# Minibinder interface with a Bacillales NUDIX hydrolase

Target, a NUDIX hydrolase from Bacillales: MGYIEELREIVGNRPLLLTGAGVGVFNEKGEILLQKNLDGRWGIPGGFMELGESAEEAARREVLEETGIQIGKMDLITVVSGAQTHTVLNNGHEYYSVTVVYATDDIRGGELLADGVETSEVGFFNLQNLPVNMNPIIRTMILQYAATHKRNSN

Starting minibinder, 66 residues: SYLDEKMDLIDEFIEEAGKDDPEVGQFLSDNMDYLRENRDKFSDKLILLVLEDIEKQLEEYRKKKQ

Predicted starting complex, target first:
């Protein structure tokens, strides 16, 4: 039983402030790795941190578990927090989050495979054709990061 | 302003798409709301980049409907 599940048994439906990590993984074509979560929305690989885990460790673990992809070096690009992170799940659980977001193009191995439990589909997407069902915070962050790195590719 | 006028026009296209597909309409409308909530925090260049992406999503939606 994970940390958040144990905490919910104690606090019930009270809103929580949770910490997580995510990572934008770019391949050589400049496509981004996305996963389709249980709520039907596409997003970058990521999830909540476990006790004692660094944000980098959490991001690396989540990419591998959710998509099968092994990544190397990653760069911190932003932290997403505040009222915009407010989420109410179908079971009544409510939280705000602080999410450390990384980016990387350092793909070291693995084969694309959705975990079949938390994610139903995974794939690399052209930034010109991102799926419509994405969280706008994540979509905006991806577009901004890619535009900055296109300038650097000269 | 040009950006405000462009956003208003895009809102009209989103409403039109939402009549046929309320879920698509809601996702695109949420993205527009996010841009407006952060209008003062985002550069004009970033806002235009996201608006171009939304326009492309609307174009791809119309192609699938055809």
């Amino acid at each position: 039983m994970g940390y958040i599940e144990e905490l919910r048994e104690i606090v019930g439906n009270r809103p929580l402030l949770l910490t997580g990590a995510g990572v934008g993984v770019f391949n050589e074509k400049g496509e981004i790795l996305l996963q389709k979560n249980l709520d039907g929305r596409w997003g970058i690989p990521g999830g909540f941190m476990e006790l004692g885990e660094s944000a980098e460790e959490a991001a690396r673990r989540e990419v591998l578990e959710e998509t099968g992809i092994q990544i190397g070096k990653m760069d911190l690009i932003t932290v997403v927090s505040g009222a915009q992170t407010h989420t109410v799940l179908n079971n009544g659980h409510e939280y705000y989050s602080v999410t450390v977001v990384y980016a990387t193009d350092d793909i070291r191995g693995g084969e694309l495979l959705a975990d079949g439990v938390e994610t139903s589909e995974v794939g690399f997407f052209n930034l010109q054709n991102l799926p419509v069902n994405m969280n706008p915070i994540i979509r905006t962050m991806i577009l901004q990061y890619a535009a900055t790195h296109k300038r650097n590719s000269n | 302003s040009y950006l405000d006028e462009k956003m208003d026009l895009i809102d009209e296209f989103i409403e039109e798409a939402g009549k046929d597909d309320p879920e698509v309409g809601q996702f695109l409308s949420d993205n527009m709301d996010y841009l407006r909530e952060n209008r003062d925090k985002f550069s004009d260049k970033l806002i235009l980049l996201v608006l171009e992406d939304i326009e492309k999503q609307l174009e791809e939606y119309r192609k699938k409907k055809q």

The site centres on a target loop carrying Val132 and Asn133 and the helix that follows, which presents Pro136, Ile137, Arg139, Thr140, Leu143 and Gln144. Target Arg41 lies on a nearby strand. The binder's helix 2 covers the loop and the start of the target helix, while its helix 3 meets the later turns.

Every outcome here is a calculated shift in binding, and neither the outcomes nor the structures have been measured. Each candidate carries one binder mutation and is compared with the parent, the best design up to that point.

## Helix 2 and the target loop

Asn31→Phe, in helix 2, is predicted to impair binding severely. Asn31 rests against target Pro136, whereas the candidate cannot be placed reliably on the target. The ring may be too bulky for this spot.

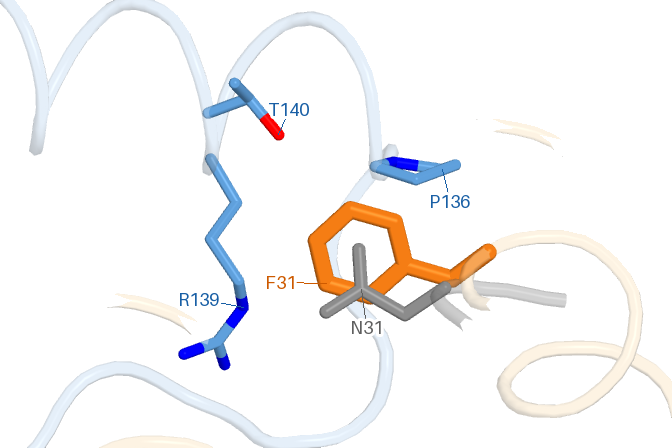
Asn31→Phe, with the old side chain in gray, the new one in orange, and target Pro136, Arg139 and Thr140 in blue. Each close-up shows one of several predicted models, with close polar atoms joined by dashes; the description keeps to bonds found in a majority of the models.

Glu23→Tyr, earlier in the same helix, gives a much poorer predicted binder. Glu23 has no consistent partner, while the tyrosine lies against target Asn133 and hydrogen-bonds to it. These added contacts do not explain the loss.

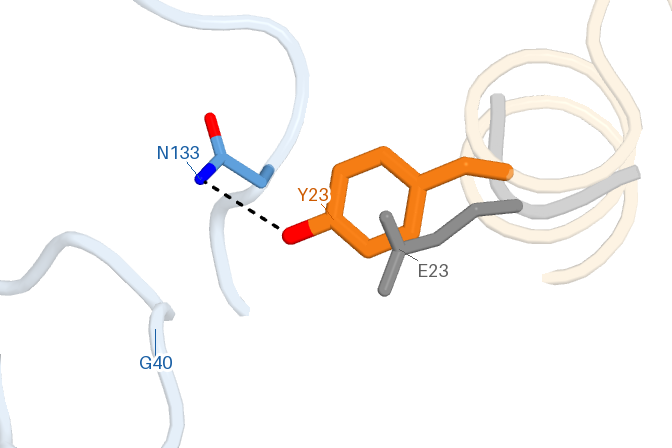
Glu23→Tyr beside target Gly40 and Asn133.

## Side chains facing the target helix

Leu49→Phe, in helix 3, is strongly disfavored by the calculation. Leucine makes a hydrophobic contact with target Leu143, but the ring only grazes target Thr140 and Gln144. The binder shifts and gains contacts elsewhere, yet its Phe27 leaves target Arg41 and Val132, and its Tyr34 leaves target Thr140.

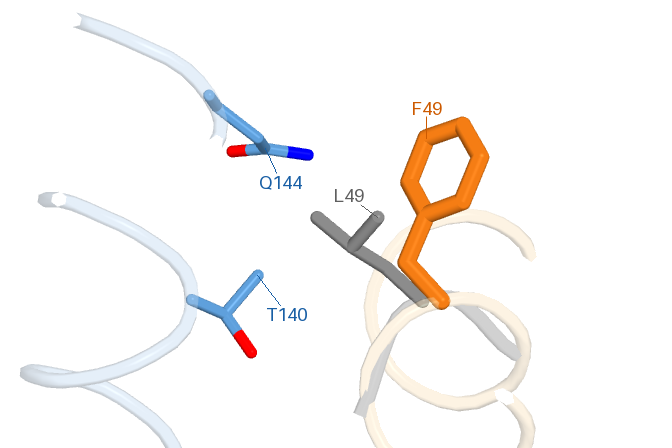
Leu49→Phe near target Thr140 and Gln144, with the parent overlaid on the new pose.

Leu49→Met is predicted to weaken binding greatly. No dependable binding arrangement emerges, which suggests that a flexible hydrophobic chain cannot stand in for branched leucine against target Leu143.

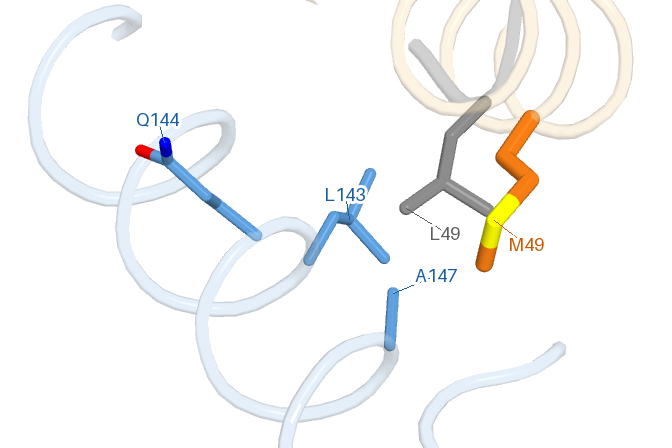
Leu49→Met with target Leu143, Gln144 and Ala147.

Asp53→Glu, a turn further along helix 3, is predicted to be very harmful. Aspartate forms a salt bridge with target Arg139 and touches target Leu143; with glutamate, the binder's placement is uncertain. The charge is unchanged, so side-chain length probably matters.

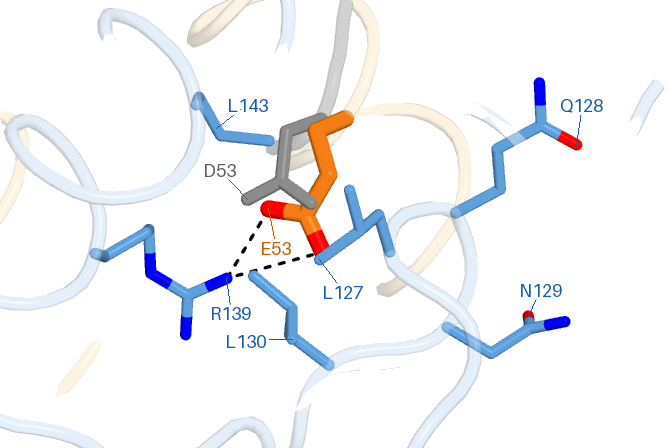
Asp53→Glu among target residues including Gln128, Arg139 and Leu143.

Tyr34→Leu, in helix 2, makes a far poorer predicted binder. The tyrosine spans target Pro136, Ile137 and Thr140, and without it no convincing complex is found. The smaller leucine may be unable to cover the same surface.

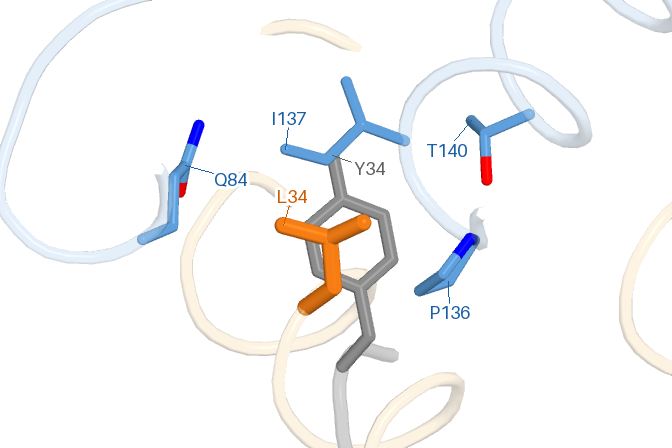
Tyr34→Leu with target Gln84, Pro136, Ile137 and Thr140.

Leu49→Tyr is predicted to impair binding sharply. The parent's contact with target Leu143 gives way to an ill-defined complex, consistent with a large, partly polar ring fitting badly where leucine sits.

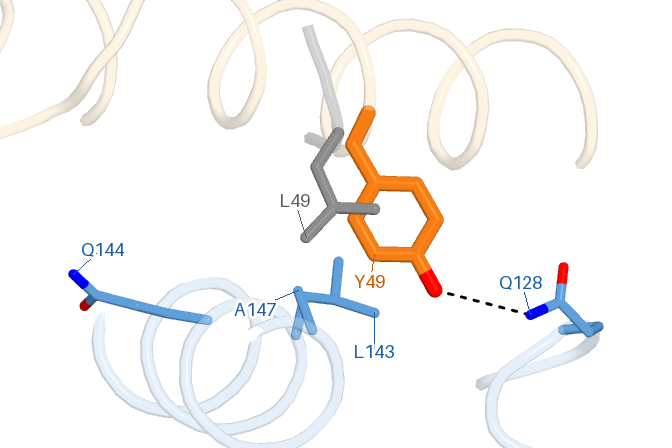
Leu49→Tyr with target Gln128, Leu143, Gln144 and Ala147.

## Beside target Arg41

Phe27→Glu, in helix 2, is predicted to be harmless but no real help, so it is not kept. Like the ring, glutamate touches target Val132 and Asn133, and it replaces packing against target Arg41 with a salt bridge. The binder moves, bringing its Lys41 and Phe42 to target Gln84 while its Tyr34 loses target Ile137 and Thr140. The gains and losses may cancel.

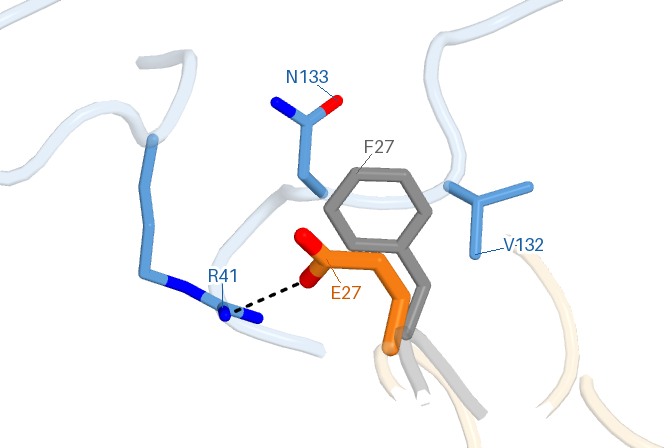
Phe27→Glu with target Arg41, Val132 and Asn133, the parent superimposed on the new pose.

## The middle of helix 3

With Val50→Phe, the candidate is heavily disfavored by the calculation. Valine sits against target Thr140, and the mutant has no well-defined position on the target. There is probably too little room for a ring between the helices.

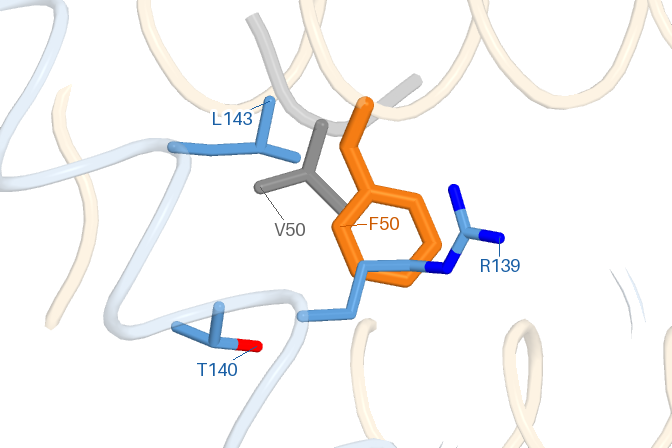
Val50→Phe facing target Arg139, Thr140 and Leu143.

Leu49→Trp is predicted to weaken binding drastically, and yields no trustworthy model of the complex. Methionine and all three aromatic replacements fare badly, so leucine's particular shape seems to count for more than hydrophobicity beside target Leu143.

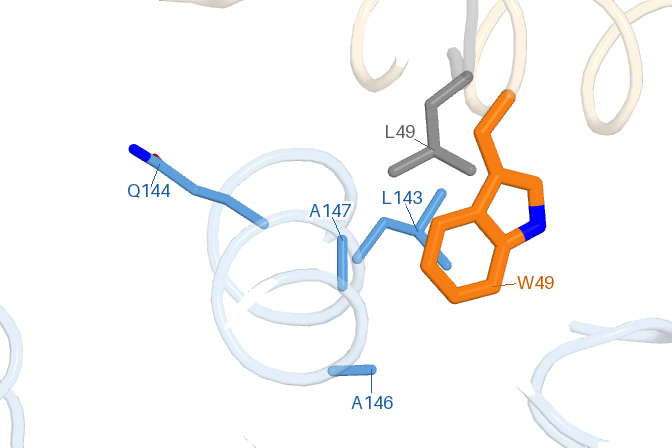
Leu49→Trp with target Leu143, Gln144, Ala146 and Ala147.

## Helix 2 against target Val132 and Pro136

Val24→Phe is predicted to improve binding, and this candidate becomes the parent. Both side chains contact target Val132, but the ring may bury more of that hydrophobic residue. Binder Leu28 loses its own contact there, while binder Lys56 gains a hydrogen bond to the backbone of target Gln128, which could also contribute.

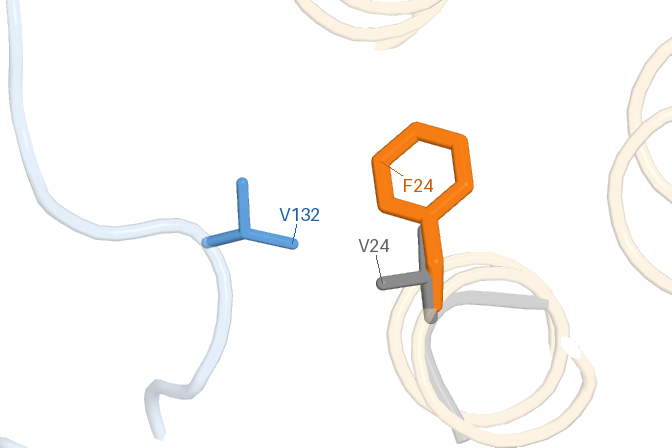
Val24→Phe next to target Val132.

Asn31→Phe, now combined with Phe24, is predicted to be very harmful. Replacing the small polar residue beside target Pro136 again leaves the docking uncertain, so Phe24 does not appear to make a ring acceptable here.

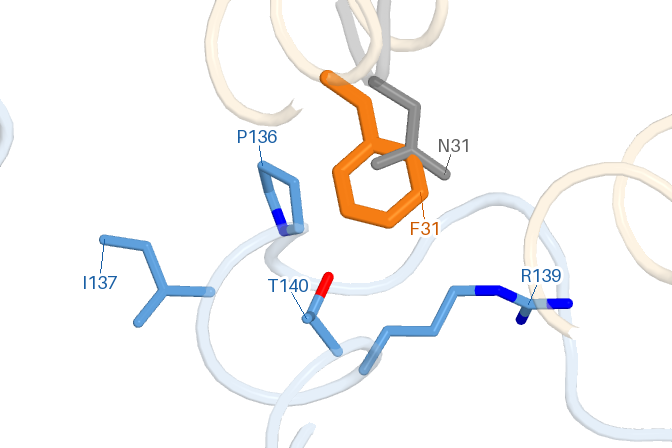
Asn31→Phe with target Pro136, Ile137, Arg139 and Thr140.

## The binder loop and its flanking helices

Lys41→Asn, in the loop between binder helices 2 and 3, gives a much poorer predicted binder. The lysine has no stable target contact, and asparagine merely brushes target Gln84. However, the binder repositions: its Phe27 and Asp30 lose, respectively, packing and a salt bridge with target Arg41, and its Tyr34 leaves target Thr140. New contacts from binder Leu28, Asn31 and Phe42 apparently do not compensate.

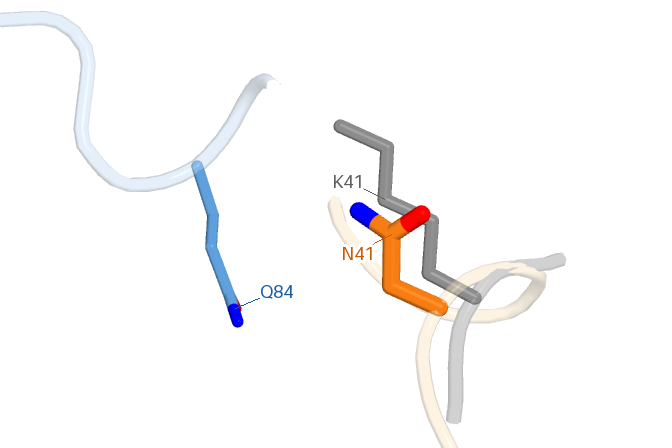
Lys41→Asn near target Gln84, with the parent overlaid on the new pose.

Phe27→Glu, made in the Phe24 parent, is predicted to strengthen binding and is carried forward. Glutamate keeps the ring's contacts with target Val132 and Asn133 but does not engage target Arg41. The binder shifts so that its Asn31 hydrogen-bonds to target Arg41 and the backbone of target Val132, and its Leu28 returns to that valine. These gains may outweigh the loss of binder Asp30's salt bridge and of the contacts that binder Tyr34 and Leu46 make with target Thr140. Since the same mutation is neutral alongside Val24, its predicted benefit appears to depend on Phe24.

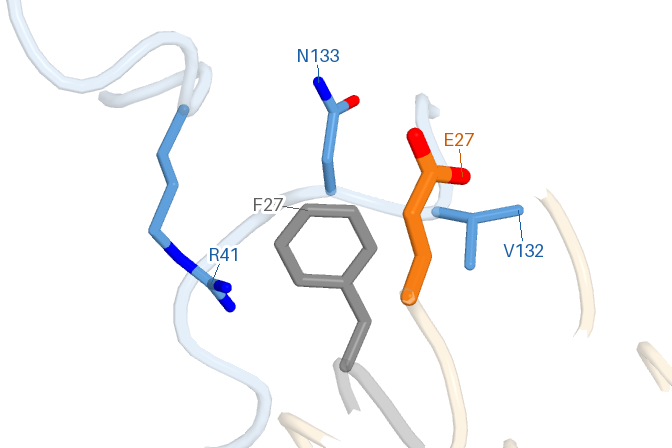
Phe27→Glu beside target Arg41, Val132 and Asn133.

## The start of the target helix

Tyr34→Leu, in the parent carrying Phe24 and Glu27, is predicted to impair binding. Leucine still touches target Asn135 and Pro136, but its side chain cannot make tyrosine's hydrogen bond to that asparagine. Binder Leu35 also loses target Pro136. Tyrosine's size and hydroxyl may both be useful.

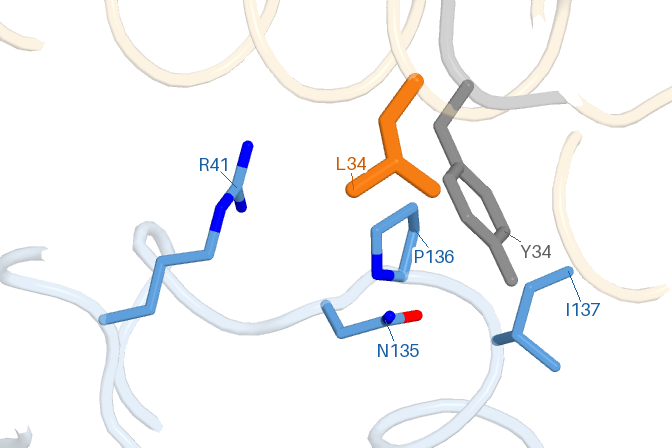
Tyr34→Leu with target Arg41, Asn135, Pro136 and Ile137.

Leu46→Tyr, in helix 3, is strongly disfavored by the calculation. Tyrosine keeps leucine's contact with target Ile137, reaches target Thr140, and hydrogen-bonds to the backbone of target Ile137 and Met141. Binder Val50, meanwhile, loses target Ile137. The ring may crowd its neighbours, although the contacts alone do not account for so large a drop.

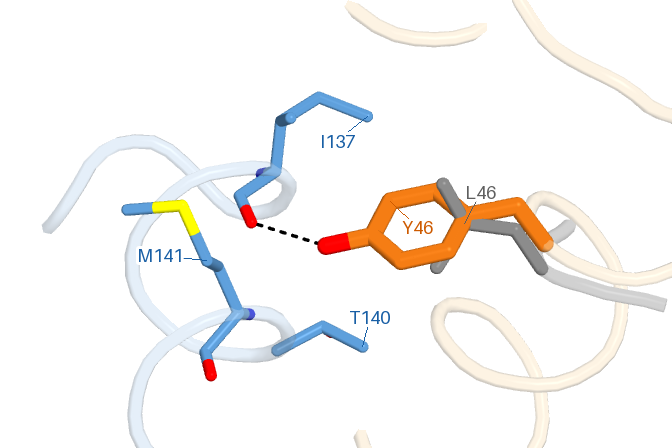
Leu46→Tyr with target Ile137, Thr140 and Met141.

## The whole interface

The best design carries Val24→Phe and Phe27→Glu. It is a far better predicted binder than the starting design, and its interface is modelled with confidence.

Final sequence: SYLDEKMDLIDEFIEEAGKDDPEFGQELSDNMDYLRENRDKFSDKLILLVLEDIEKQLEEYRKKKQ

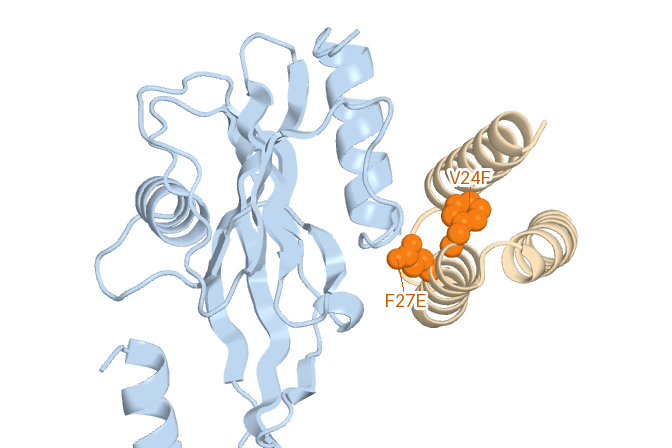
The final complex, with the target in pale blue, the binder in pale orange, and the side chains from Val24→Phe and Phe27→Glu as orange spheres.

At the target loop, the predictions favor hydrophobic cover for target Val132 from binder Phe24 and Leu28, with glutamate at position 27 once Phe24 is present. They favor a small polar Asn31 that hydrogen-bonds to target Arg41 and the loop backbone, and an aromatic, hydrogen-bonding Tyr34 over target Asn135 and Pro136.

Along the target helix, they favor compact aliphatic side chains at binder Leu46, Leu49 and Val50, and the short acidic Asp53 opposite target Arg139. In the binder loop, lysine is preferred to asparagine at position 41, which ends up against target Ala83 and Gln84.

The calculations argue against the aromatic replacements tried at binder positions 23, 31, 46, 49 and 50, and against methionine at 49, leucine at 34 and glutamate at 53. Extra contacts alone do not ensure better predicted binding, so each mutation is best judged by its effect on the whole interface.